Q: The target is a TerB family tellurite resistance protein from Gammaproteobacteria, or possibly one domain of it: MTEKEYAIHMIRWINKLGLPDIEPAKRAFFMAKSFWKEGNTENFEAIKNELWLWVDNNGGPRITSERDMVIVRMIMCVASEDVTEVRDMGFFEDLLVSLGFSYDEAYEGTE

The starting binder is a nanobody: QVQLVESGGGLVQAGGSLTLSCVASGRTGSLWVMGWFRQAPGKEREFVAAISLIGGRTNYADSVKGRFTISRDDAKNTVYLQMNSLKPEETAVYYCAAVLIPELSLKVSKINYWGQGTQVTVSS

Structure prediction before any mutation:
Amino acid sequence: MTEKEYAIHMIRWINKLGLPDIEPAKRAFFMAKSFWKEGNTENFEAIKNELWLWVDNNGGPRITSERDMVIVRMIMCVASEDVTEVRDMGFFEDLLVSLGFSYDEAYEGTE
Amino acid sequence: QVQLVESGGGLVQAGGSLTLSCVASGRTGSLWVMGWFRQAPGKEREFVAAISLIGGRTNYADSVKGRFTISRDDAKNTVYLQMNSLKPEETAVYYCAAVLIPELSLKVSKINYWGQGTQVTVSS
């Protein structure tokens, strides 16, 4: 898969799983769709820093959900101009497996 | 937020072995990759090895491949560096490092947390 094709693949998974109720994560995901699907310029470093600061300041019960944190990590994978290492190292597929999917299911359609 | 504490450094003869440990504590649930850097006197801090905390994927500097092994114990929030066949030029302070991003090709500028370092001295 090309980088763009892989990024869209990740976006489809995240849509299927549902966004956590975490405002900067929702915004990061919107920016990822804007960049990869629409070709717009986005400042991913700024939103990732903001999301990280939010996680640090809100590390109570709301942010400590194991499922919600996995989906935040999936968003971090696609909120980037360069997804080559995520694709080549299988980071996103590892996250899907941590949610209970098999590796066969996680890699389905990635070639 | 996250504290990294290294241990296991010391003096060893050339050709010898050491195991370094790094214990992560605090809000470790956001960590993605942990790894090791080293800094010899008068030199820049350089990458040694990294491991992903989800999936266990690894990356090594070319100079240590086949001699060093990074591993983890998730229950203890601990990462290990087994260093075999040590050379005098590997004398350095070894630093534990952690990042919040999905990258195994770690760069100093992207490290989120550093340990205090542990001295490794390899005598010839």

A: Every structure and outcome here is computed rather than measured, with each substitution's effect inferred from how a model judges the interface.

Q: With residues numbered sequentially along each chain, the first candidate changes the binder's serine 30 to threonine and serine 109 to glycine. What happens?

A: Ser30, in CDR1, rests against the target's Trp52, while Ser109, in CDR3, has no lasting contact. The pair is predicted to strengthen binding and becomes the parent, the design to beat. Thr30 stays on Trp52, Gly109 remains uninvolved, and the binder's Arg27 gains a salt bridge to the target's Asp56. Threonine's extra methyl may improve packing, but neither substitution is isolated.

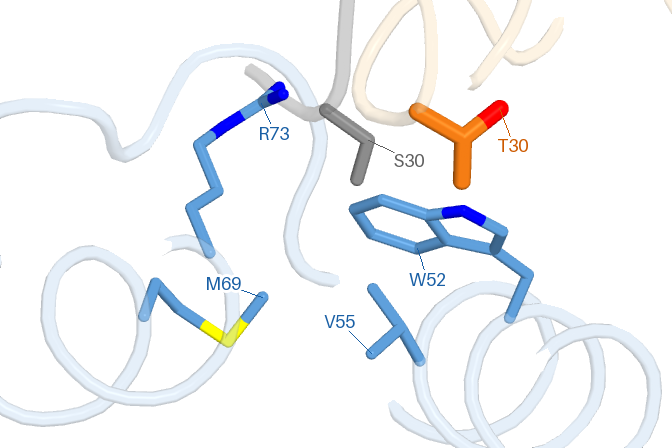
Serine 30 to threonine near the target's Trp52, Val55 and Arg73, with the old side chain gray, the new one orange and target residues blue. Dashes in these pictures mark polar contacts in a single prediction; the text follows the consensus of the predictions, so the two can differ.

Q: What about leucine 100 to arginine with isoleucine 101 to tryptophan, in CDR3?

A: Leu100 lies against the target's Trp52 and hydrogen-bonds to it through the backbone; Ile101 has no regular partner. This candidate is predicted to bind much worse. Trp101 settles against the target's Trp52, Arg73 and Met76, but Arg100 only grazes Trp52, and the binder's Leu31, Trp32 and Ile54 lose contacts. The bulky ring may displace its neighbors.

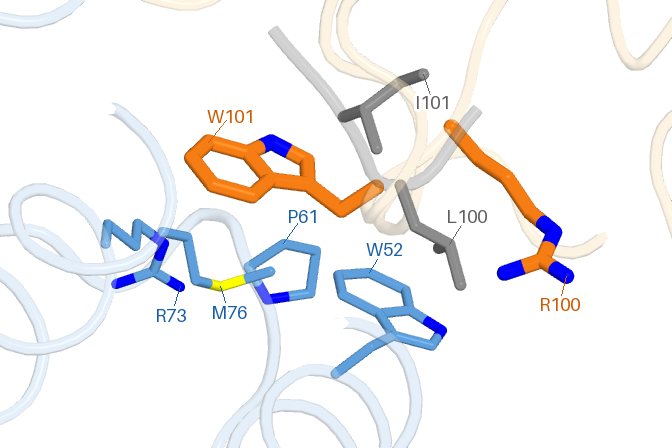
Leucine 100 to arginine and isoleucine 101 to tryptophan, with the target's Trp52, Arg73 and Met76.

Q: And glutamate 103 to valine with serine 105 to arginine?

A: In CDR3, Glu103 sits near the target's like-charged Glu85, to which Ser105 hydrogen-bonds through backbone and side chain. The predicted effect is positive, making this the parent. Both new residues pack against Glu85, and the backbone bond survives. Relief of charge repulsion is a plausible reason, though either substitution could contribute.

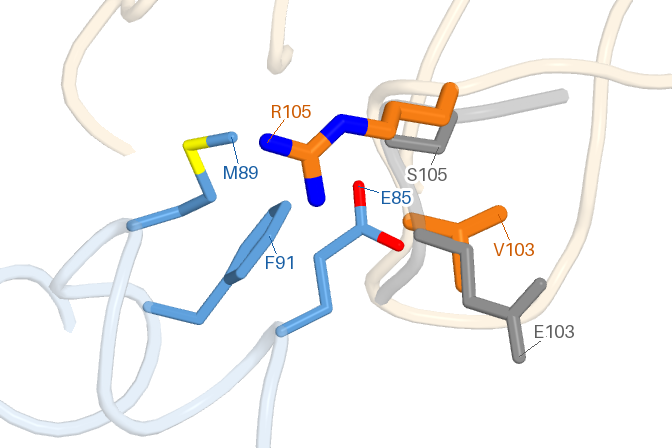
Glutamate 103 to valine and serine 105 to arginine, with the target's Glu85, Met89 and Phe91.

Q: How does leucine 31 to aspartate fare with arginine 57 to tyrosine?

A: Leu31's backbone hydrogen-bonds to the target's Arg73. Arg57, in CDR2, forms a salt bridge with the target's Asp94 and hydrogen bonds with Tyr107 and the Met89 backbone. Predicted binding weakens sharply, and no reliable pose emerges. Tyrosine cannot replace that positive charge, though the aspartate may also hurt.

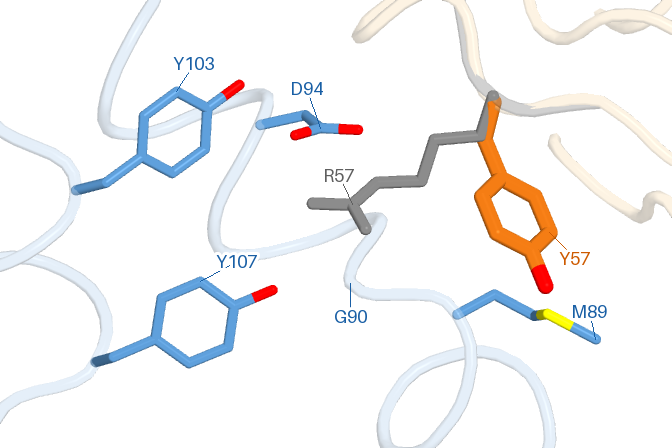
Arginine 57 to tyrosine, overlaid on the parent's pose, with the target's Met89, Asp94 and Tyr107.

Q: Suppose we change threonine 30 to serine and valine 103 to arginine?

A: Thr30 now touches the target's Trp52 and Val55, and Val103 leans on its Glu85. The candidate underperforms badly in silico. Arg103 makes a salt bridge to Glu85, but Ser30 loses Val55, and Leu100 loses its backbone bond to Trp52. A new charge pair evidently need not outweigh losses elsewhere.

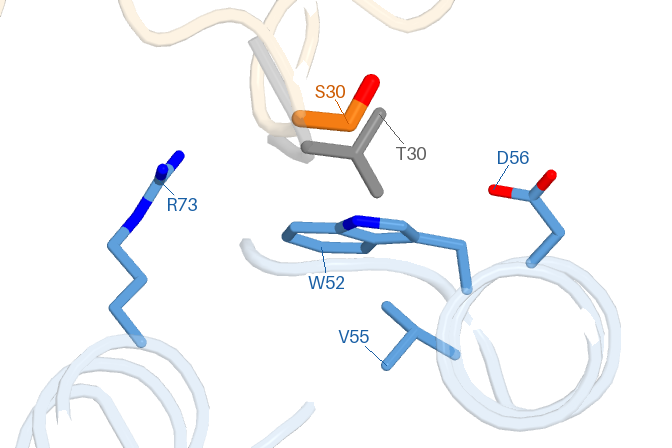
Threonine 30 to serine, with the target's Trp52, Val55, Asp56 and Arg73.

Q: What follows from serine 52 to histidine with leucine 104 to valine?

A: The binder's Ser52, in CDR2, just brushes the target's Phe91. Leu104, in CDR3, covers the target's Met89 and Phe91 and bonds to Glu85 through its backbone. The predicted effect is strongly negative. The pose shifts: His52 hydrogen-bonds to the target's Asp94, Val104 moves to its Ser80, and CDR1 loses bonds to Asp56 and Arg73. Valine may be too short for the hydrophobic patch, or histidine too large for its position.

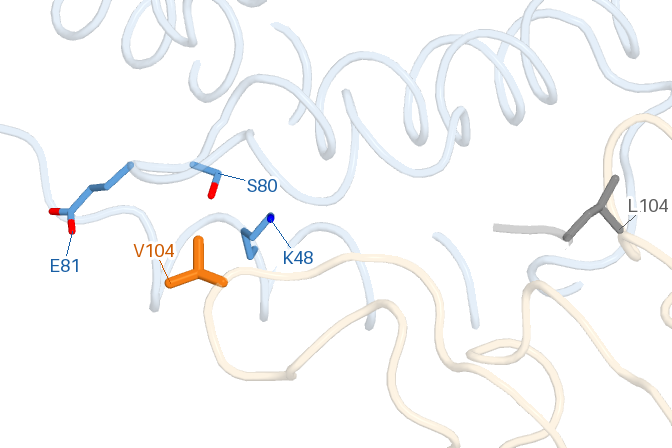
Leucine 104 to valine, with the parent overlaid on the new pose, beside the target's Lys48, Ser80 and Glu81.

Q: And glycine 55 to isoleucine alone?

A: Gly55, in CDR2, scarcely meets the target's Asp94. Isoleucine is predicted to weaken binding greatly, leaving no dependable pose. The contacts don't explain this; perhaps the loop needs glycine's backbone freedom or small size.

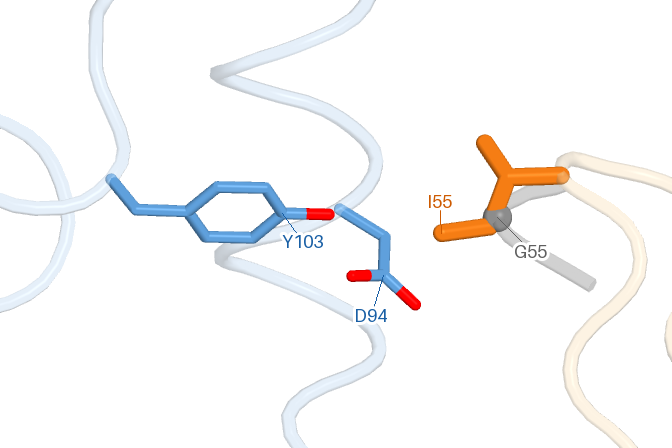
Glycine 55 to isoleucine, with the target's Asp94 and Tyr103.

Q: What of arginine 27 to glutamate with valine 103 to histidine?

A: Arg27, in CDR1, lies against the target's Asp56 and hydrogen-bonds to its backbone, while Val103 touches its Glu85. This pair is expected to bind far worse. His103 hydrogen-bonds to Glu85, but Glu27 puts negative charge beside Asp56, and Leu100's backbone bond disappears. Repulsion is a likely contributor, though histidine may share the blame.

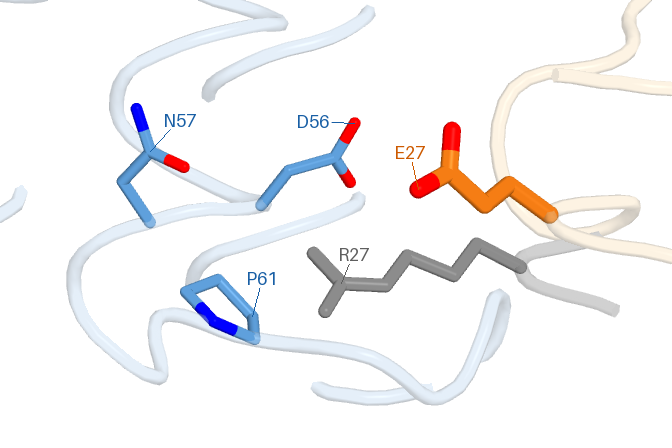
Arginine 27 to glutamate, with the target's Asp56, Asn57 and Pro61.

Q: How about tryptophan 32 to histidine with isoleucine 54 to arginine?

A: Trp32, in CDR1, nestles among the target's Trp52, Arg73, Met76, Cys77 and Phe91. Ile54, in CDR2, touches its Arg73, Asp94 and Leu95. In silico, the candidate heavily underperforms and finds no convincing pose. Histidine probably underfills this largely hydrophobic site, and arginine would bring positive charge near Arg73.

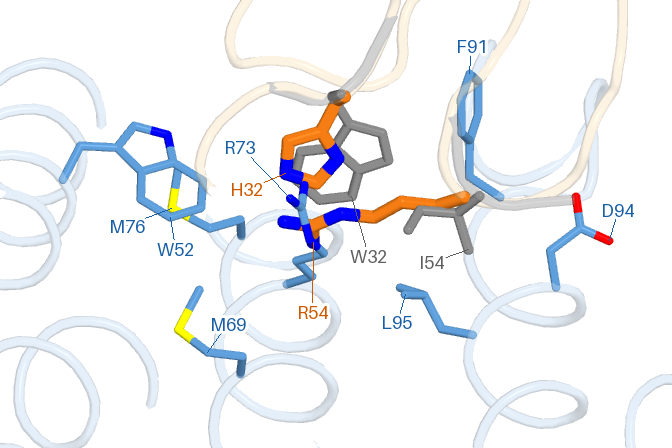
Tryptophan 32 to histidine and isoleucine 54 to arginine, overlaid on the parent's pose, with the target's Trp52, Arg73, Phe91 and Leu95.

Q: What do threonine 30 to tyrosine and arginine 105 to tyrosine do?

A: Thr30 sits on the target's Trp52 and Val55, and Arg105 on its Glu85. Together the tyrosines are predicted to weaken binding considerably. Tyr105 adds contact with the target's Met89, but Tyr30 loses Val55, the binder's Arg27 and Leu100 lose hydrogen bonds, and its Pro102 leaves the target's Cys77. The larger rings may unseat the loops.

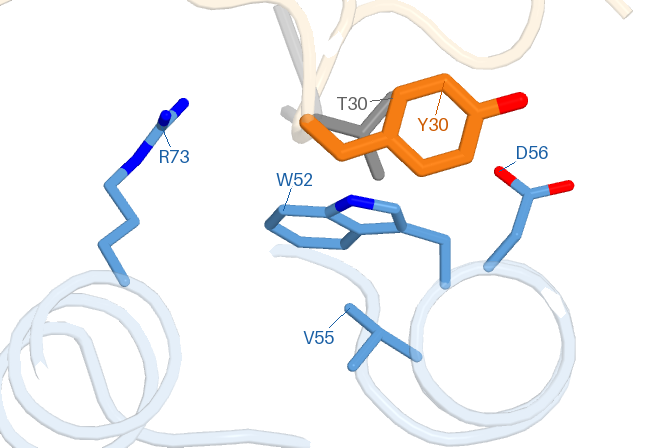
Threonine 30 to tyrosine, with the target's Trp52, Val55, Asp56 and Arg73.

Q: And serine 52 to isoleucine with leucine 104 to asparagine?

A: The binder's Ser52 hardly reaches the target's Phe91, whereas Leu104 packs against both that ring and Met89. Modelled binding is much worse, with no settled pose. Polar asparagine seems ill-suited to this greasy patch. However, both candidates that replace Leu104 also enlarge Ser52, so the causes remain entangled.

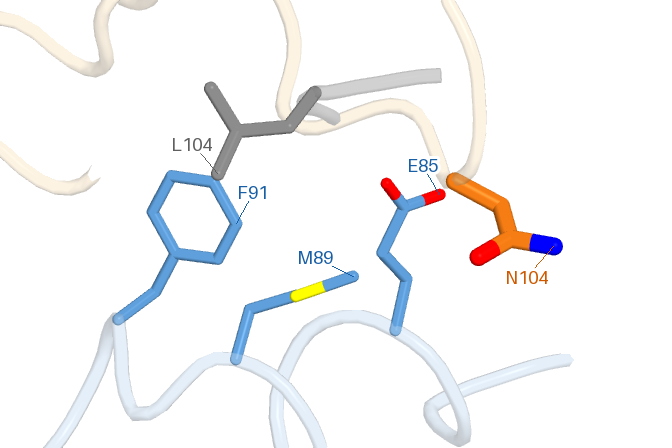
Leucine 104 to asparagine, overlaid on the parent's pose, with the target's Glu85, Met89 and Phe91.

Q: What does leucine 100 to arginine do by itself?

A: Leu100 has its packing and backbone bond with the target's Trp52. Arginine outperforms it in silico and is carried into the parent. It keeps both interactions and adds a salt bridge to the target's Asp56, probably because its long stem can lie along the ring while its charged tip reaches the acid. This points to Trp101 as the earlier problem, although that candidate had a different parent.

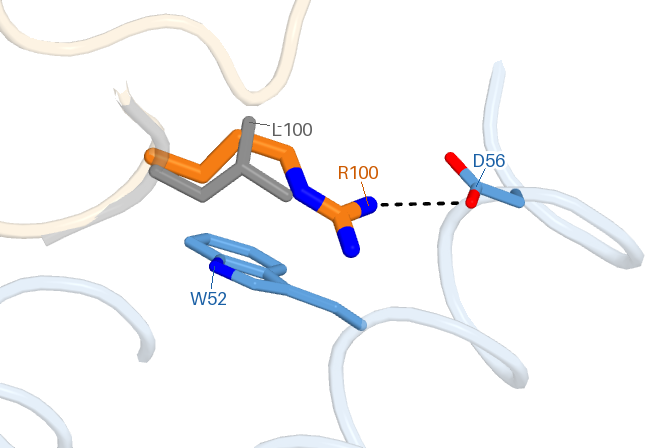
Leucine 100 to arginine, with the target's Trp52 and Asp56.

Q: What happens with glycine 29 to serine and valine 33 to aspartate?

A: In CDR1, Gly29's backbone hydrogen-bonds to the target's Arg73, and Val33 touches its Phe91. The predicted effect is large and negative, and no trustworthy pose forms. Burying aspartate against an aromatic ring is likely costly, and serine may distort the loop.

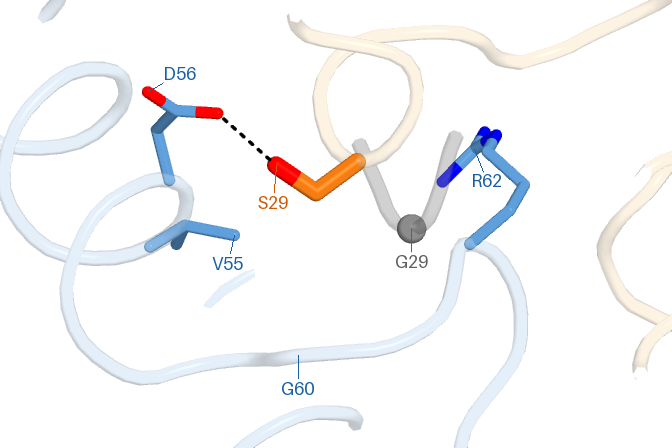
Glycine 29 to serine, with the target's Val55, Asp56, Gly60 and Arg62.

Q: And arginine 100 to tyrosine?

A: Arg100 engages the target's Trp52 and Asp56. Tyrosine is predicted to bind far worse. It still touches Trp52, but lacks the backbone bond and salt bridge, even though the binder's Arg27 now pairs with Asp56. Leucine also keeps that backbone bond, so tyrosine's shape may matter as well as its missing charge.

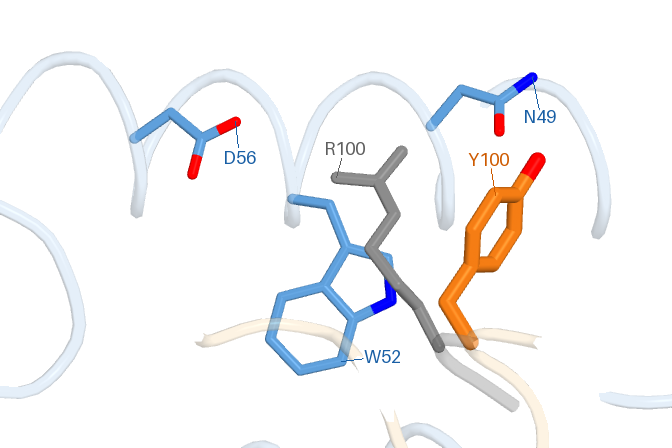
Arginine 100 to tyrosine, with the target's Asn49, Trp52 and Asp56.

Q: How does proline 102 to glycine fare?

A: Pro102, in CDR3, tucks against the target's Cys77, Val86 and Phe91. Glycine is predicted to weaken binding severely, and the pose becomes uncertain. It removes both the packing ring and the backbone restraint that presumably shapes the loop.

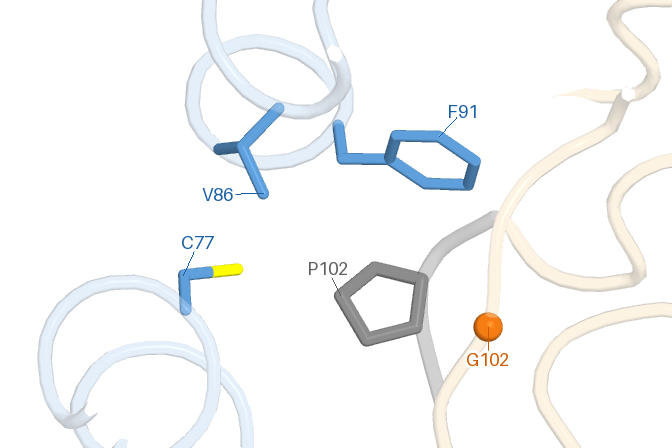
Proline 102 to glycine, overlaid on the parent's pose, with the target's Cys77, Val86 and Phe91.

Q: What about arginine 57 to leucine?

A: The binder's Arg57 ties together the target's Met89, Gly90, Asp94 and Tyr107. The candidate falls far below the parent in silico. Leu57 touches the target's Phe91 and Asp94, but the salt bridge and hydrogen bonds are gone. As with tyrosine, this suggests the position needs arginine's charged, hydrogen-bonding tip.

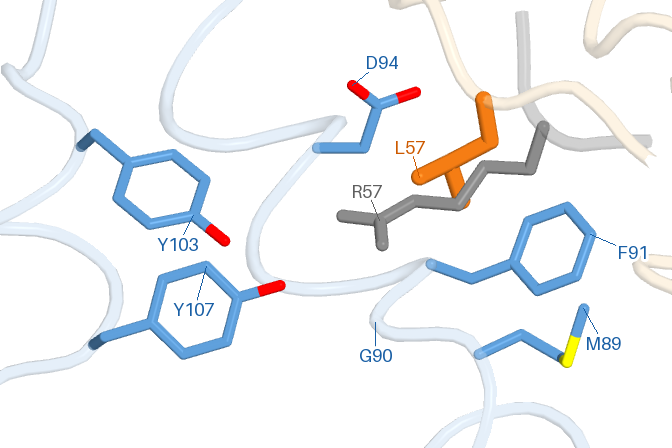
Arginine 57 to leucine, with the target's Met89, Phe91, Asp94 and Tyr107.

Q: And proline 102 to alanine?

A: Pro102 occupies the patch formed by the target's Cys77, Val86 and Phe91. Here the predicted effect is steeply negative. Ala102 retains only Phe91, and the binder's Trp32 loses the target's Trp52 and Met76, despite new contacts elsewhere around the target's Gly59, Pro61 and Ile63. A methyl group seems too little to seat the loop.

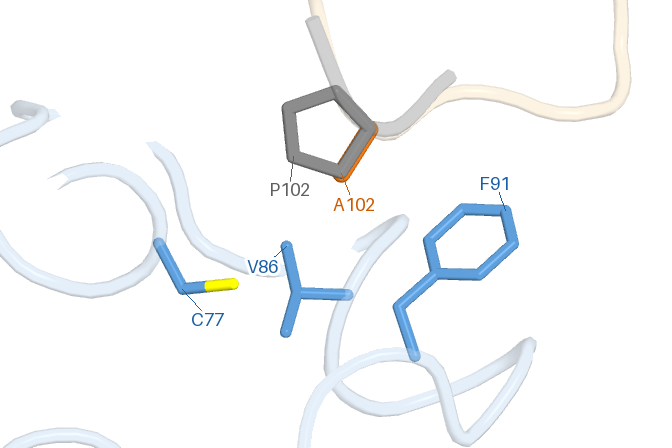
Proline 102 to alanine, with the target's Cys77, Val86 and Phe91.

Q: What comes of arginine 100 to leucine with proline 102 to leucine?

A: Arg100 holds the target's Trp52 and Asp56, while Pro102 meets its Cys77, Val86 and Phe91. The candidate is predicted to bind much worse and has no credible pose. An earlier parent docks with Leu100 and differs only at position 102, which implicates Leu102. With smaller and larger replacements all faring poorly, proline's particular shape and rigidity appear important.

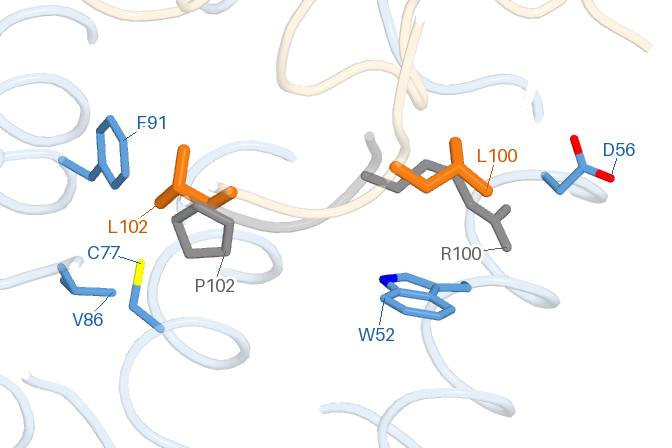
Arginine 100 to leucine and proline 102 to leucine, with the target's Trp52, Asp56, Cys77, Val86 and Phe91.

Q: Which design is best overall?

A: The best combines serine 30 to threonine, leucine 100 to arginine, glutamate 103 to valine, serine 105 to arginine and serine 109 to glycine. It has a confidently modelled interface and is predicted to bind far better than the start.

Its sequence is: QVQLVESGGGLVQAGGSLTLSCVASGRTGTLWVMGWFRQAPGKEREFVAAISLIGGRTNYADSVKGRFTISRDDAKNTVYLQMNSLKPEETAVYYCAAVRIPVLRLKVGKINYWGQGTQVTVSS

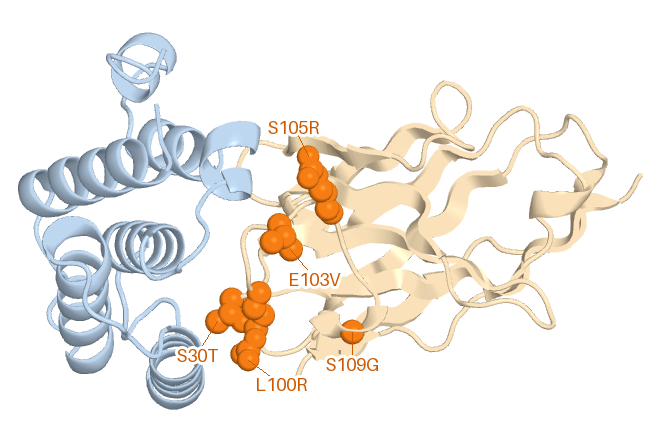
The final complex, with the target pale blue, the binder pale orange and side chains that differ from the start as orange spheres.

Q: What does this target want from a binder?

A: The predictions favor close hydrophobic packing flanked by positive charge. The binder's Trp32 and Pro102 fill the center around the target's Cys77 and Phe91, supported by nonpolar Val33, Ile54 and Leu104, with compact Thr30 against the target's Trp52 and Val55. Binder arginines at 27 and 100 suit the target's Asp56, and one at 57 suits its Asp94. Beside the target's Glu85, the favored pairing is Val103 with Arg105. Backbone hydrogen bonds to the target's Trp52, Arg73 and Glu85 appear worth preserving.

The predictions disfavor replacing the binder's Gly55, Arg57 or Pro102, and putting tyrosine at 100. Less certainly, since the evidence comes from paired substitutions, they argue against acids facing the target's acids, polar residues in the hydrophobic center, and extra bulk at binder positions 30, 52 and 101.